# A helical minibinder against ATP synthase subunit delta

One helical tyrosine in ATP synthase subunit delta from Ignavibacteriota meets three residues of our starting minibinder at once. It belongs to a broad, mostly helical site, which the binder faces with three helices.

The target, possibly a single domain of the protein: MINYRIVKRYAQAIFGSLQDSQVEVVYLDLQYVKATIDQSKDLRALLQSPVVSHNKKQEILREIYSEHISTQTLDFLMLVAEKRRENMLEGIIEAFQELYYEFMNMMPIECSTAVEIQEDLKVQLSQNIANQVQKVVVADFKVKPELKGGAVVKIDDRMYDGSVRRQLELLYKRLAGAEMPVSLQNKLGFSAAARTTT

The starting binder: SAEEKLKETWKEFLEFAKEAKKNGISLPEAYEELRKFLYKLKKNMKELKEEEGISESEAKEIFFEFMKFLIIYFKILPFPKKQ

Computed backbone of the complex, before any changes:
């Protein structure tokens, strides 16, 4: 059982200690850590163990991650172990992700379908949802055969302006291409006419 | 130029994403590769700032918009899940 208040306070403290330039690296590193925990029963069991010393857990985490994540993220893992909160690490990472999405003005959604859908349809569904909520949408797609048809979508209610919607549409159109998103080109002003083509 | 390098970085990311789908890589490996693209983007943005004379604030804003697109695109790709 994860204590939501403790988990959230750790995530807020770590996030608040970061400069804006560090936030993206720590986010990606923490996603790497979560993915390795999801793939290893032994690592998950270690983090939950009451018999392995916190000092030993700290040493093992350093050995696993020192060459795979930034020093900033490694220091965060060491702090969690020092405070004896290793068993809450996955929850802390999830809470950090929520703060990161808020910082980036992105809305996470979970879309469940009865059968696996093609990437083109995933893009179309994500775009349709983004248009409805007028936010930049980060969709996680899951298959739940028990639905027998249709889709179930979980949405966190936040509103964006229309420029975010346009950026998302341009990204979806470029999924098959090898070009920079038009919004980035326009902001950079690299074309002599680019500033008037939005 | 810095603009051409930024376009090449985006192109390389999209090609990585296509190959990752075709060949299948683990989710941890995918995040390690995305981290490499992050560092390359930071380098490209520093060079763009120096060549085009954009402010720190403008460079940061452009970088964040690019990161949003990378994250969205990464999430749409079907990476293998733990077996």
């Amino acid at each position: 059982m994860i204590n939501y208040r403790i988990v959230k306070r750790y995530a807020q403290a770590i996030f608040g200690s970061l400069q804006d330039s560090q936030v993206e690296v720590v986010y990606l590193d923490l996603q790497y850590v979560k993915a390795t925990i999801d793939q290893s029963k032994d690592l998950r069991a270690l983090l939950q163990s009451p018999v392995v010393s916190h000092n030993k857990k700290q040493e093992i985490l350093r050995e696993i991650y020192s060459e795979h994540i930034s020093t900033q993220t490694l220091d965060f893992l060491m702090l969690v172990a020092e405070k004896r909160r290793e068993n809450m690490l996955e929850g802390i990472i999830e809470a950090f992700q929520e703060l990161y999405y808020e910082f980036m003005n992105m809305m996470p959604i979970e879309c469940s379908t009865a059968v696996e859908i093609q990437e083109d349809l995933k893009v179309q569904l994500s775009q349709n949802i983004a248009n409805q909520v007028q936010k930049v949408v980060v969709a996680d797609f899951k298959v739940k055969p028990e639905l027998k048809g249709g889709a179930v979508v979980k949405i966190d209610d936040r509103m964006y302006d229309g420029s975010v919607r346009r950026q998302l549409e341009l990204l979806y159109k470029r999924l098959a291409g090898a070009e920079m998103p038009v919004s980035l080109q326009n902001k950079l002003g690299f074309s002599a006419a680019a500033r008037t083509t939005t | 130029s810095a603009e051409e390098k930024l376009k090449e970085t985006w192109k390389e990311f999209l090609e990585f994403a296509k190959e990752a789908k075709k060949n299948g890589i683990s989710l941890p490996e995918a995040y390690e590769e995305l981290r490499k693209f992050l560092y390359k983007l930071k380098k490209n943005m520093k060079e763009l700032k120096e060549e085009e004379g954009i402010s720190e604030s403008e460079a940061k804003e452009i970088f964040f918009e690019f990161m949003k697109f990378l994250i969205i695109y990464f999430k749409i790709l079907p990476f293998p899940k733990k077996q």

All structures and effects here come from computational prediction, and none has been confirmed by experiment. Names like Y32, that tyrosine, always denote target residues, while binder residues go by position. Each step is compared with the baseline, the best design so far.

## Around D20, E24 and Y32

Step 1 changes K to L at position 42, where the lysine hydrogen-bonds to the S21 backbone, and K to T at 82, which has no stable contact. Against the baseline, the variant loses heavily on predicted affinity. No reliable pose emerges, but leucine cannot supply that hydrogen bond, which may contribute.

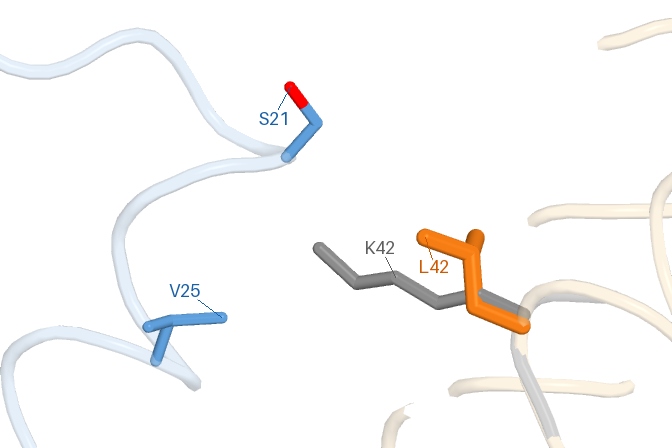
K to L at 42 near S21 and V25, overlaid on the baseline pose, with the old side chain gray, the new one orange and target residues blue. Throughout, dashed lines are the polar contacts of just the one model drawn; a bond that most other predictions lack is treated as absent in the text.

Step 2 makes K to R at position 60 (salt-bridged to D20), F to A at 63 (against E24), I to V at 72 (against V136) and K to L at 81 (grazing F141). The substitutions reduce predicted affinity. The placement is uncertain, though trimming two packing side chains plausibly costs buried surface.

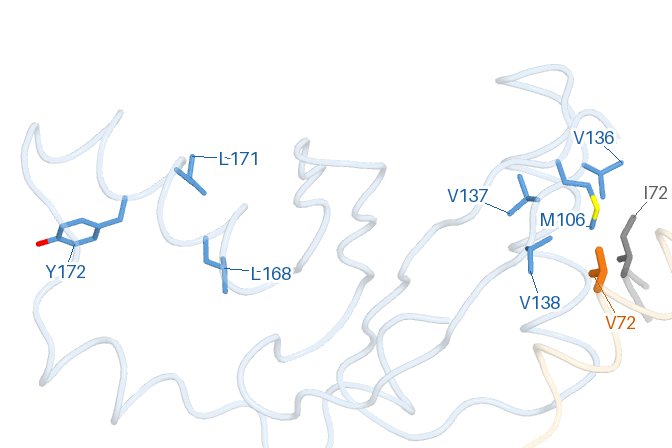
I to V at 72, with M106, V136, V137 and V138.

Step 3 brings Y to L at position 31, which rests on Q31 and Y32, E to L at 65, which brushes L184 and K187, and K to T at 18, which has no lasting contact. The modelled complex is likely much looser. It has no dependable pose; I suspect the missing ring beside Y32.

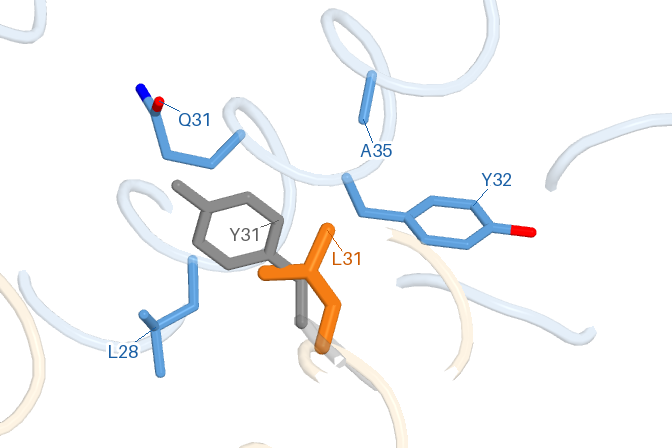
Y to L at 31, overlaid on the baseline pose near L28, Q31, Y32 and A35.

## The target's C-terminal stretch and the binder's middle helix

Step 4 changes E to D at position 3, which lacks a steady partner, and L to Y at 14, which lies against A178. Once these are made, the predicted interaction is badly undermined. The binder no longer docks convincingly, perhaps because tyrosine is too bulky there.

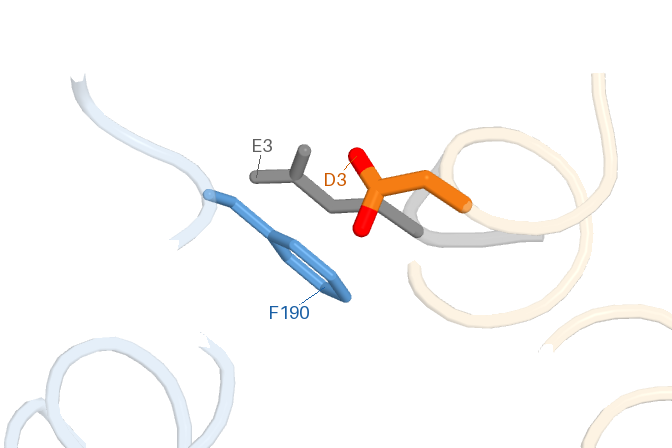
E to D at 3, overlaid on the baseline pose near F190.

Step 5 combines L to N at position 38 (against E24, V25 and L28), K to W at 75 (against V138), E to T at 65 and K to Y at 82. This variant loses by a wide margin on computed affinity. With no trustworthy pose, my guess is that polar asparagine suits the greasy V25 and L28 poorly.

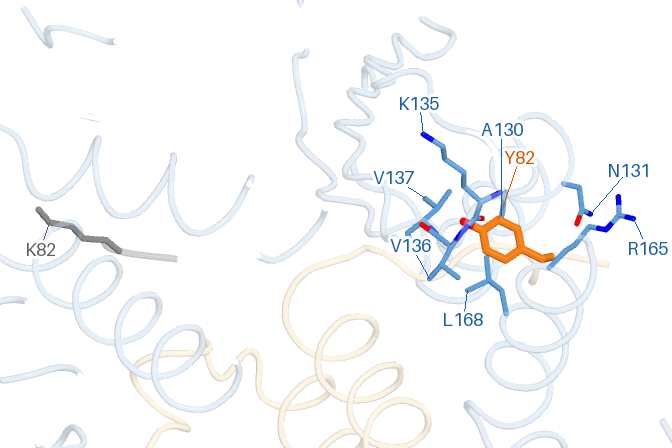
K to Y at 82, overlaid on the baseline pose, with N131, K135, V136 and R165.

Step 6 makes I to Q at position 62, F to Y at 69 and I to R at 72, whose old side chains touch L188, P181 and V136 respectively. The substitutions sharply reduce predicted affinity. The pose is unresolved, so the cause is too.

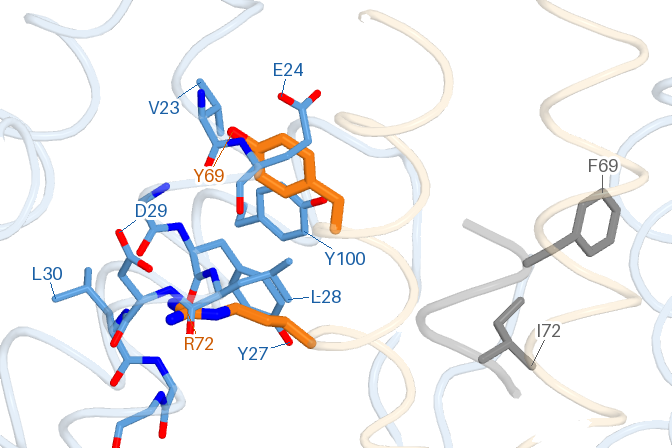
F to Y at 69 and I to R at 72, overlaid on the baseline pose, with Y27, L28, Q31 and Y100.

Step 7 changes L to D at position 6 (against M180), E to R at 61 (salt-bridged to K187) and F to I at 63 (against E24). The predicted complex is likely far looser. No clear arrangement appears, but arginine would be expected to repel K187, and aspartate is a poor partner for methionine.

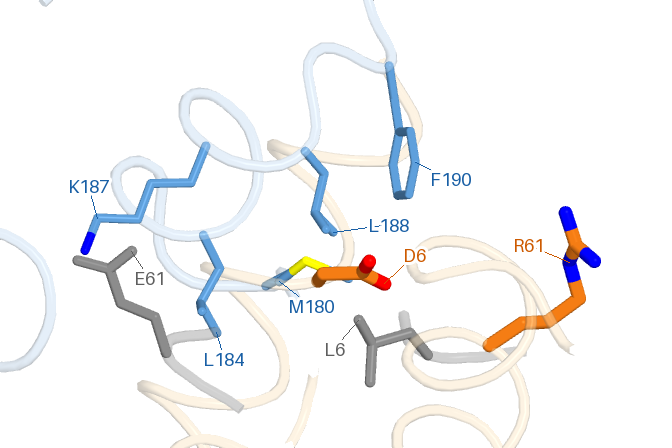
L to D at 6 and E to R at 61, overlaid on the baseline pose near M180, L184 and K187.

Step 8 replaces four lysines: K to Y at position 7 (against M180), K to W at 42 (bonded to S21), K to F at 75 (against V138) and K to D at 81 (near F141). The modelled interaction is severely undermined. Docking is again uncertain; three new rings may be hard to fit where flexible chains lay.

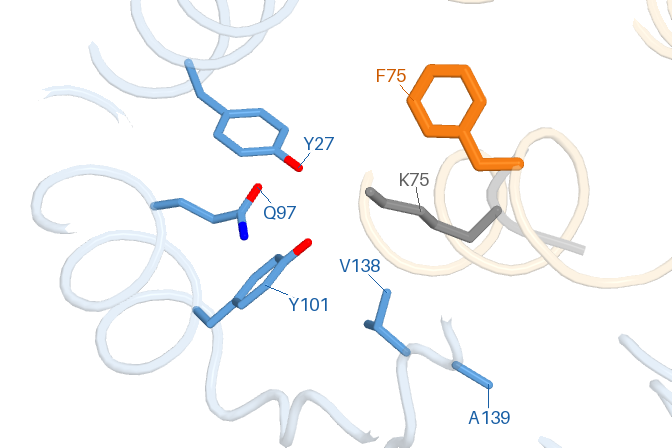
K to F at 75, overlaid on the baseline pose, with Y27, Q97, Y101 and V138.

Step 9 repeats L to D at position 6 and E to L at 65, adding Y to K at 39 (against V25) and R to D at 35, where arginine pairs with D29, bonds to the H68 backbone and touches I69. The variant loses badly on predicted affinity. It finds no credible pose, and putting an acid opposite D29 is one likely culprit.

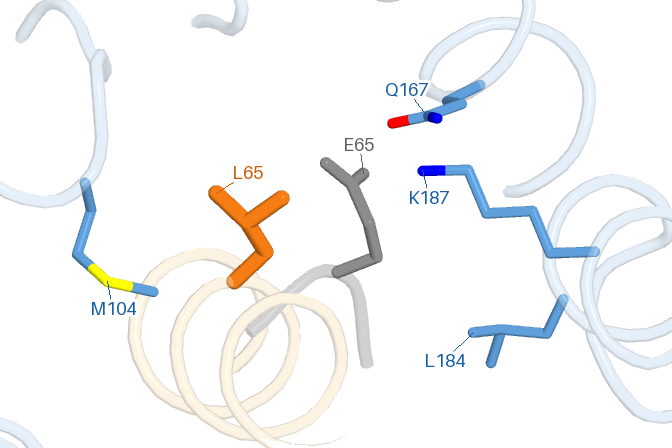
E to L at 65, overlaid on the baseline pose near M104, L184 and K187.

Step 10 makes L to I at position 34, which lies on L28, with K to R at 81 and K to P at 82, both marginal to the interface. These substitutions greatly reduce computed affinity. No firm pose results, and the old contacts don't explain why.

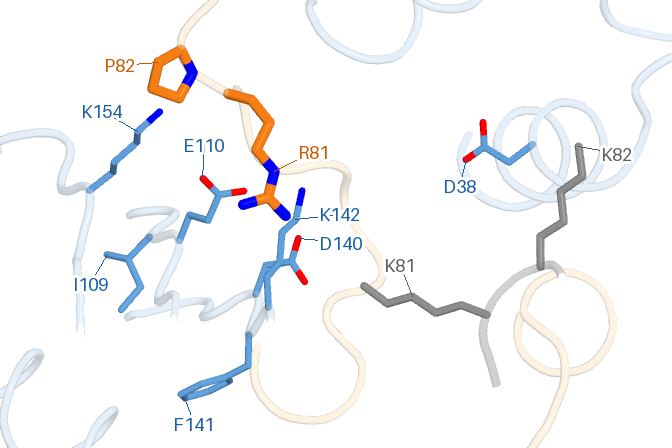
K to R at 81 and K to P at 82, overlaid on the baseline pose near D38, D140 and F141.

## Around V136 and M104

Step 11 changes L to V at position 38 (against E24, V25 and L28), I to Q at 72 (against V136) and K to N at 82 (no stable partner). The predicted complex is likely much tighter, and this becomes the baseline. Valine touches only L28, and asparagine grazes D38 and Q39. Glutamine keeps V136 and hydrogen-bonds to the V137 backbone, as an amide can at a strand edge. The lysine at 42 also gains a salt bridge to E24, while 21 loses packing on E119. The new bonds may explain the gain, but no edit is isolated.

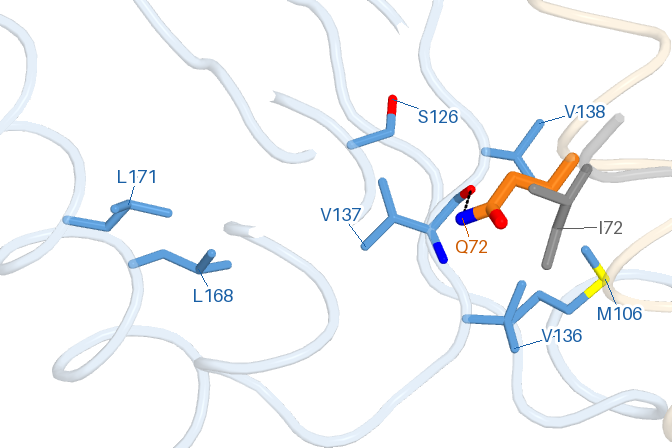
I to Q at 72, with M106, S126, V136 and V137.

Step 12 makes E to K at position 50, away from the target, and K to R at 68, which bonds to the M104 backbone and touches M104, M106 and V136. The predicted interaction is strengthened, and both edits carry forward. The contacts are unchanged, so they offer no explanation.

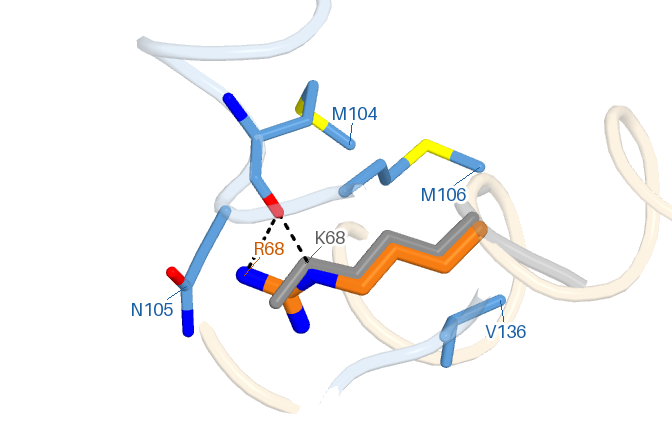
K to R at 68, with the old binder overlaid on the new pose, beside M104, N105, M106 and V136.

Step 13 brings K to R at position 42 (engaging S21 and E24), F to L at 66 (against L184), F to H at 69 (against V136, P181 and L184) and Y to R at 73 (against V123). The variant wins on predicted affinity and becomes the baseline. Position 42 retains only its E24 salt bridge, 66 and 73 keep their partners, and 39 leaves V25. Histidine gives up L184 but hydrogen-bonds to S183. A compact polar ring may suit this spot, though the four edits share the credit.

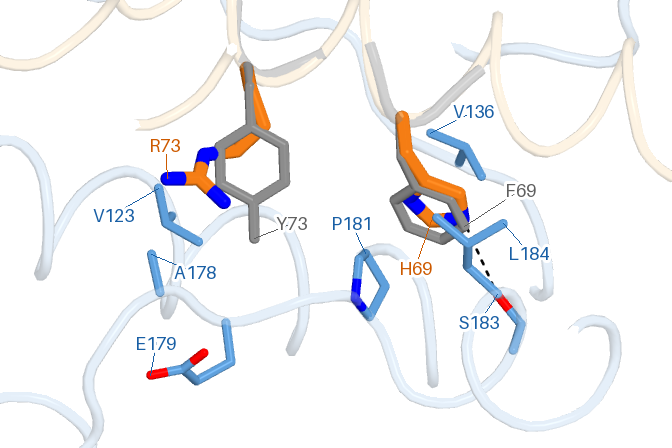
F to H at 69 and Y to R at 73, with V123, V136, P181 and S183.

## The binder's first and third helices

Step 14 changes E to M at position 3 (now bonded to the A192 backbone), W to Y at 10 (against M180) and L to D at 27 (against A35). The substitutions reduce predicted affinity, so the baseline stands. Positions 3 and 10 lose steady contact, and aspartate only skims A35 and Q39. Hydrogen bonds from 32 to Y32 and from 75 to Q31 and Q97 also vanish, suggesting that the loosening spreads.

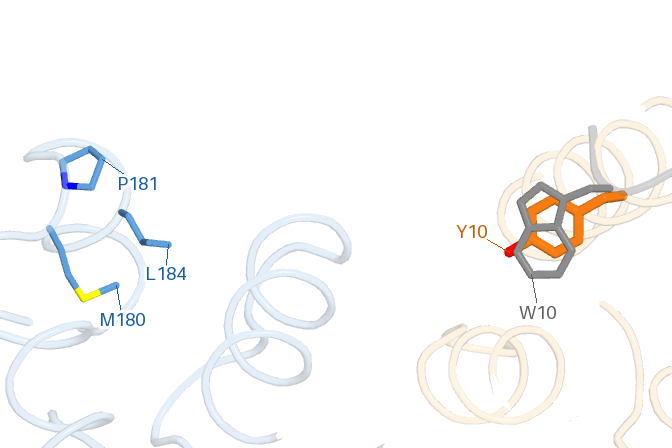
W to Y at 10, with M180, P181 and L184.

Step 15 makes F to Q at position 64 (against F103 and M104), L to E at 66 (against L184), M to R at 67 (grazing E24, Y100 and M104) and Q to V at 72 (touching V136, bonded to V137). The modelled complex is likely far looser, and the edits are dropped. The binder shifts: 64 loses F103, 66 loses L184 and 72 loses its hydrogen bond. A new salt bridge from 67 to E24 apparently cannot compensate.

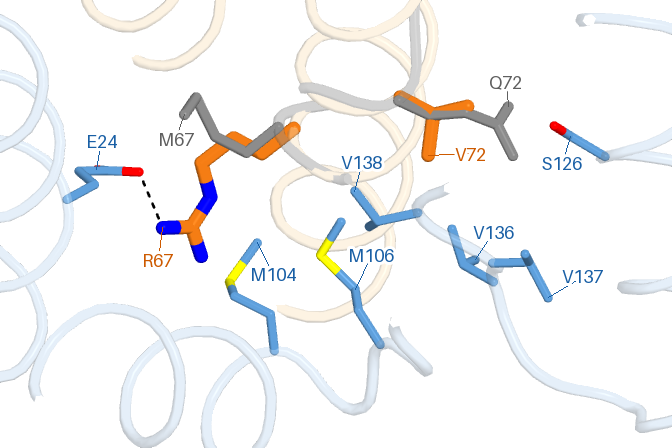
Q to V at 72 and M to R at 67, with E24, M104, V136 and V137.

## What the site asks for

The best design comes from step 13, carries the edits of steps 11 to 13, and is predicted to bind far better than the start, with a confidently modelled interface.

Its sequence: SAEEKLKETWKEFLEFAKEAKKNGISLPEAYEELRKFVYKLRKNMKELKKEEGISESEAKEIFFELMRHLIQRFKILPFPKNQ

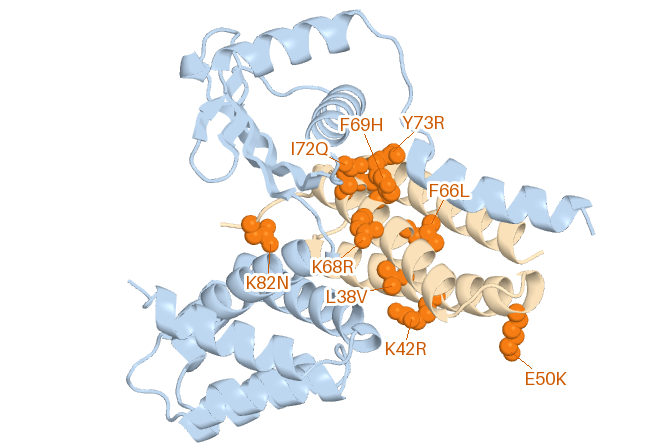
The final complex, with the target pale blue, the binder pale orange and side chains that differ from the start as orange spheres.

Since every step bundles edits, these preferences are inferences. The predictions favor nonpolar packing from tryptophan at 10 on M180, leucine at 27 on A35, leucine at 34 and valine at 38 on L28, phenylalanine at 64 on F103 and M104, and leucine at 66 on L184. Proline at 28 and tyrosine at 31 cover Y32.

They also favor basic side chains at 35, 42 and 60, facing D29, E24 and D20. Hydrogen bonds come from glutamine at 72 to the V137 backbone, arginine at 68 to the M104 backbone, histidine at 69 to S183, and lysine at 75 to Q31 and Q97. They argue against acids at 6, 27, 35 and 66, hydrophobic replacements at 42 and 75, and valine or arginine at 72.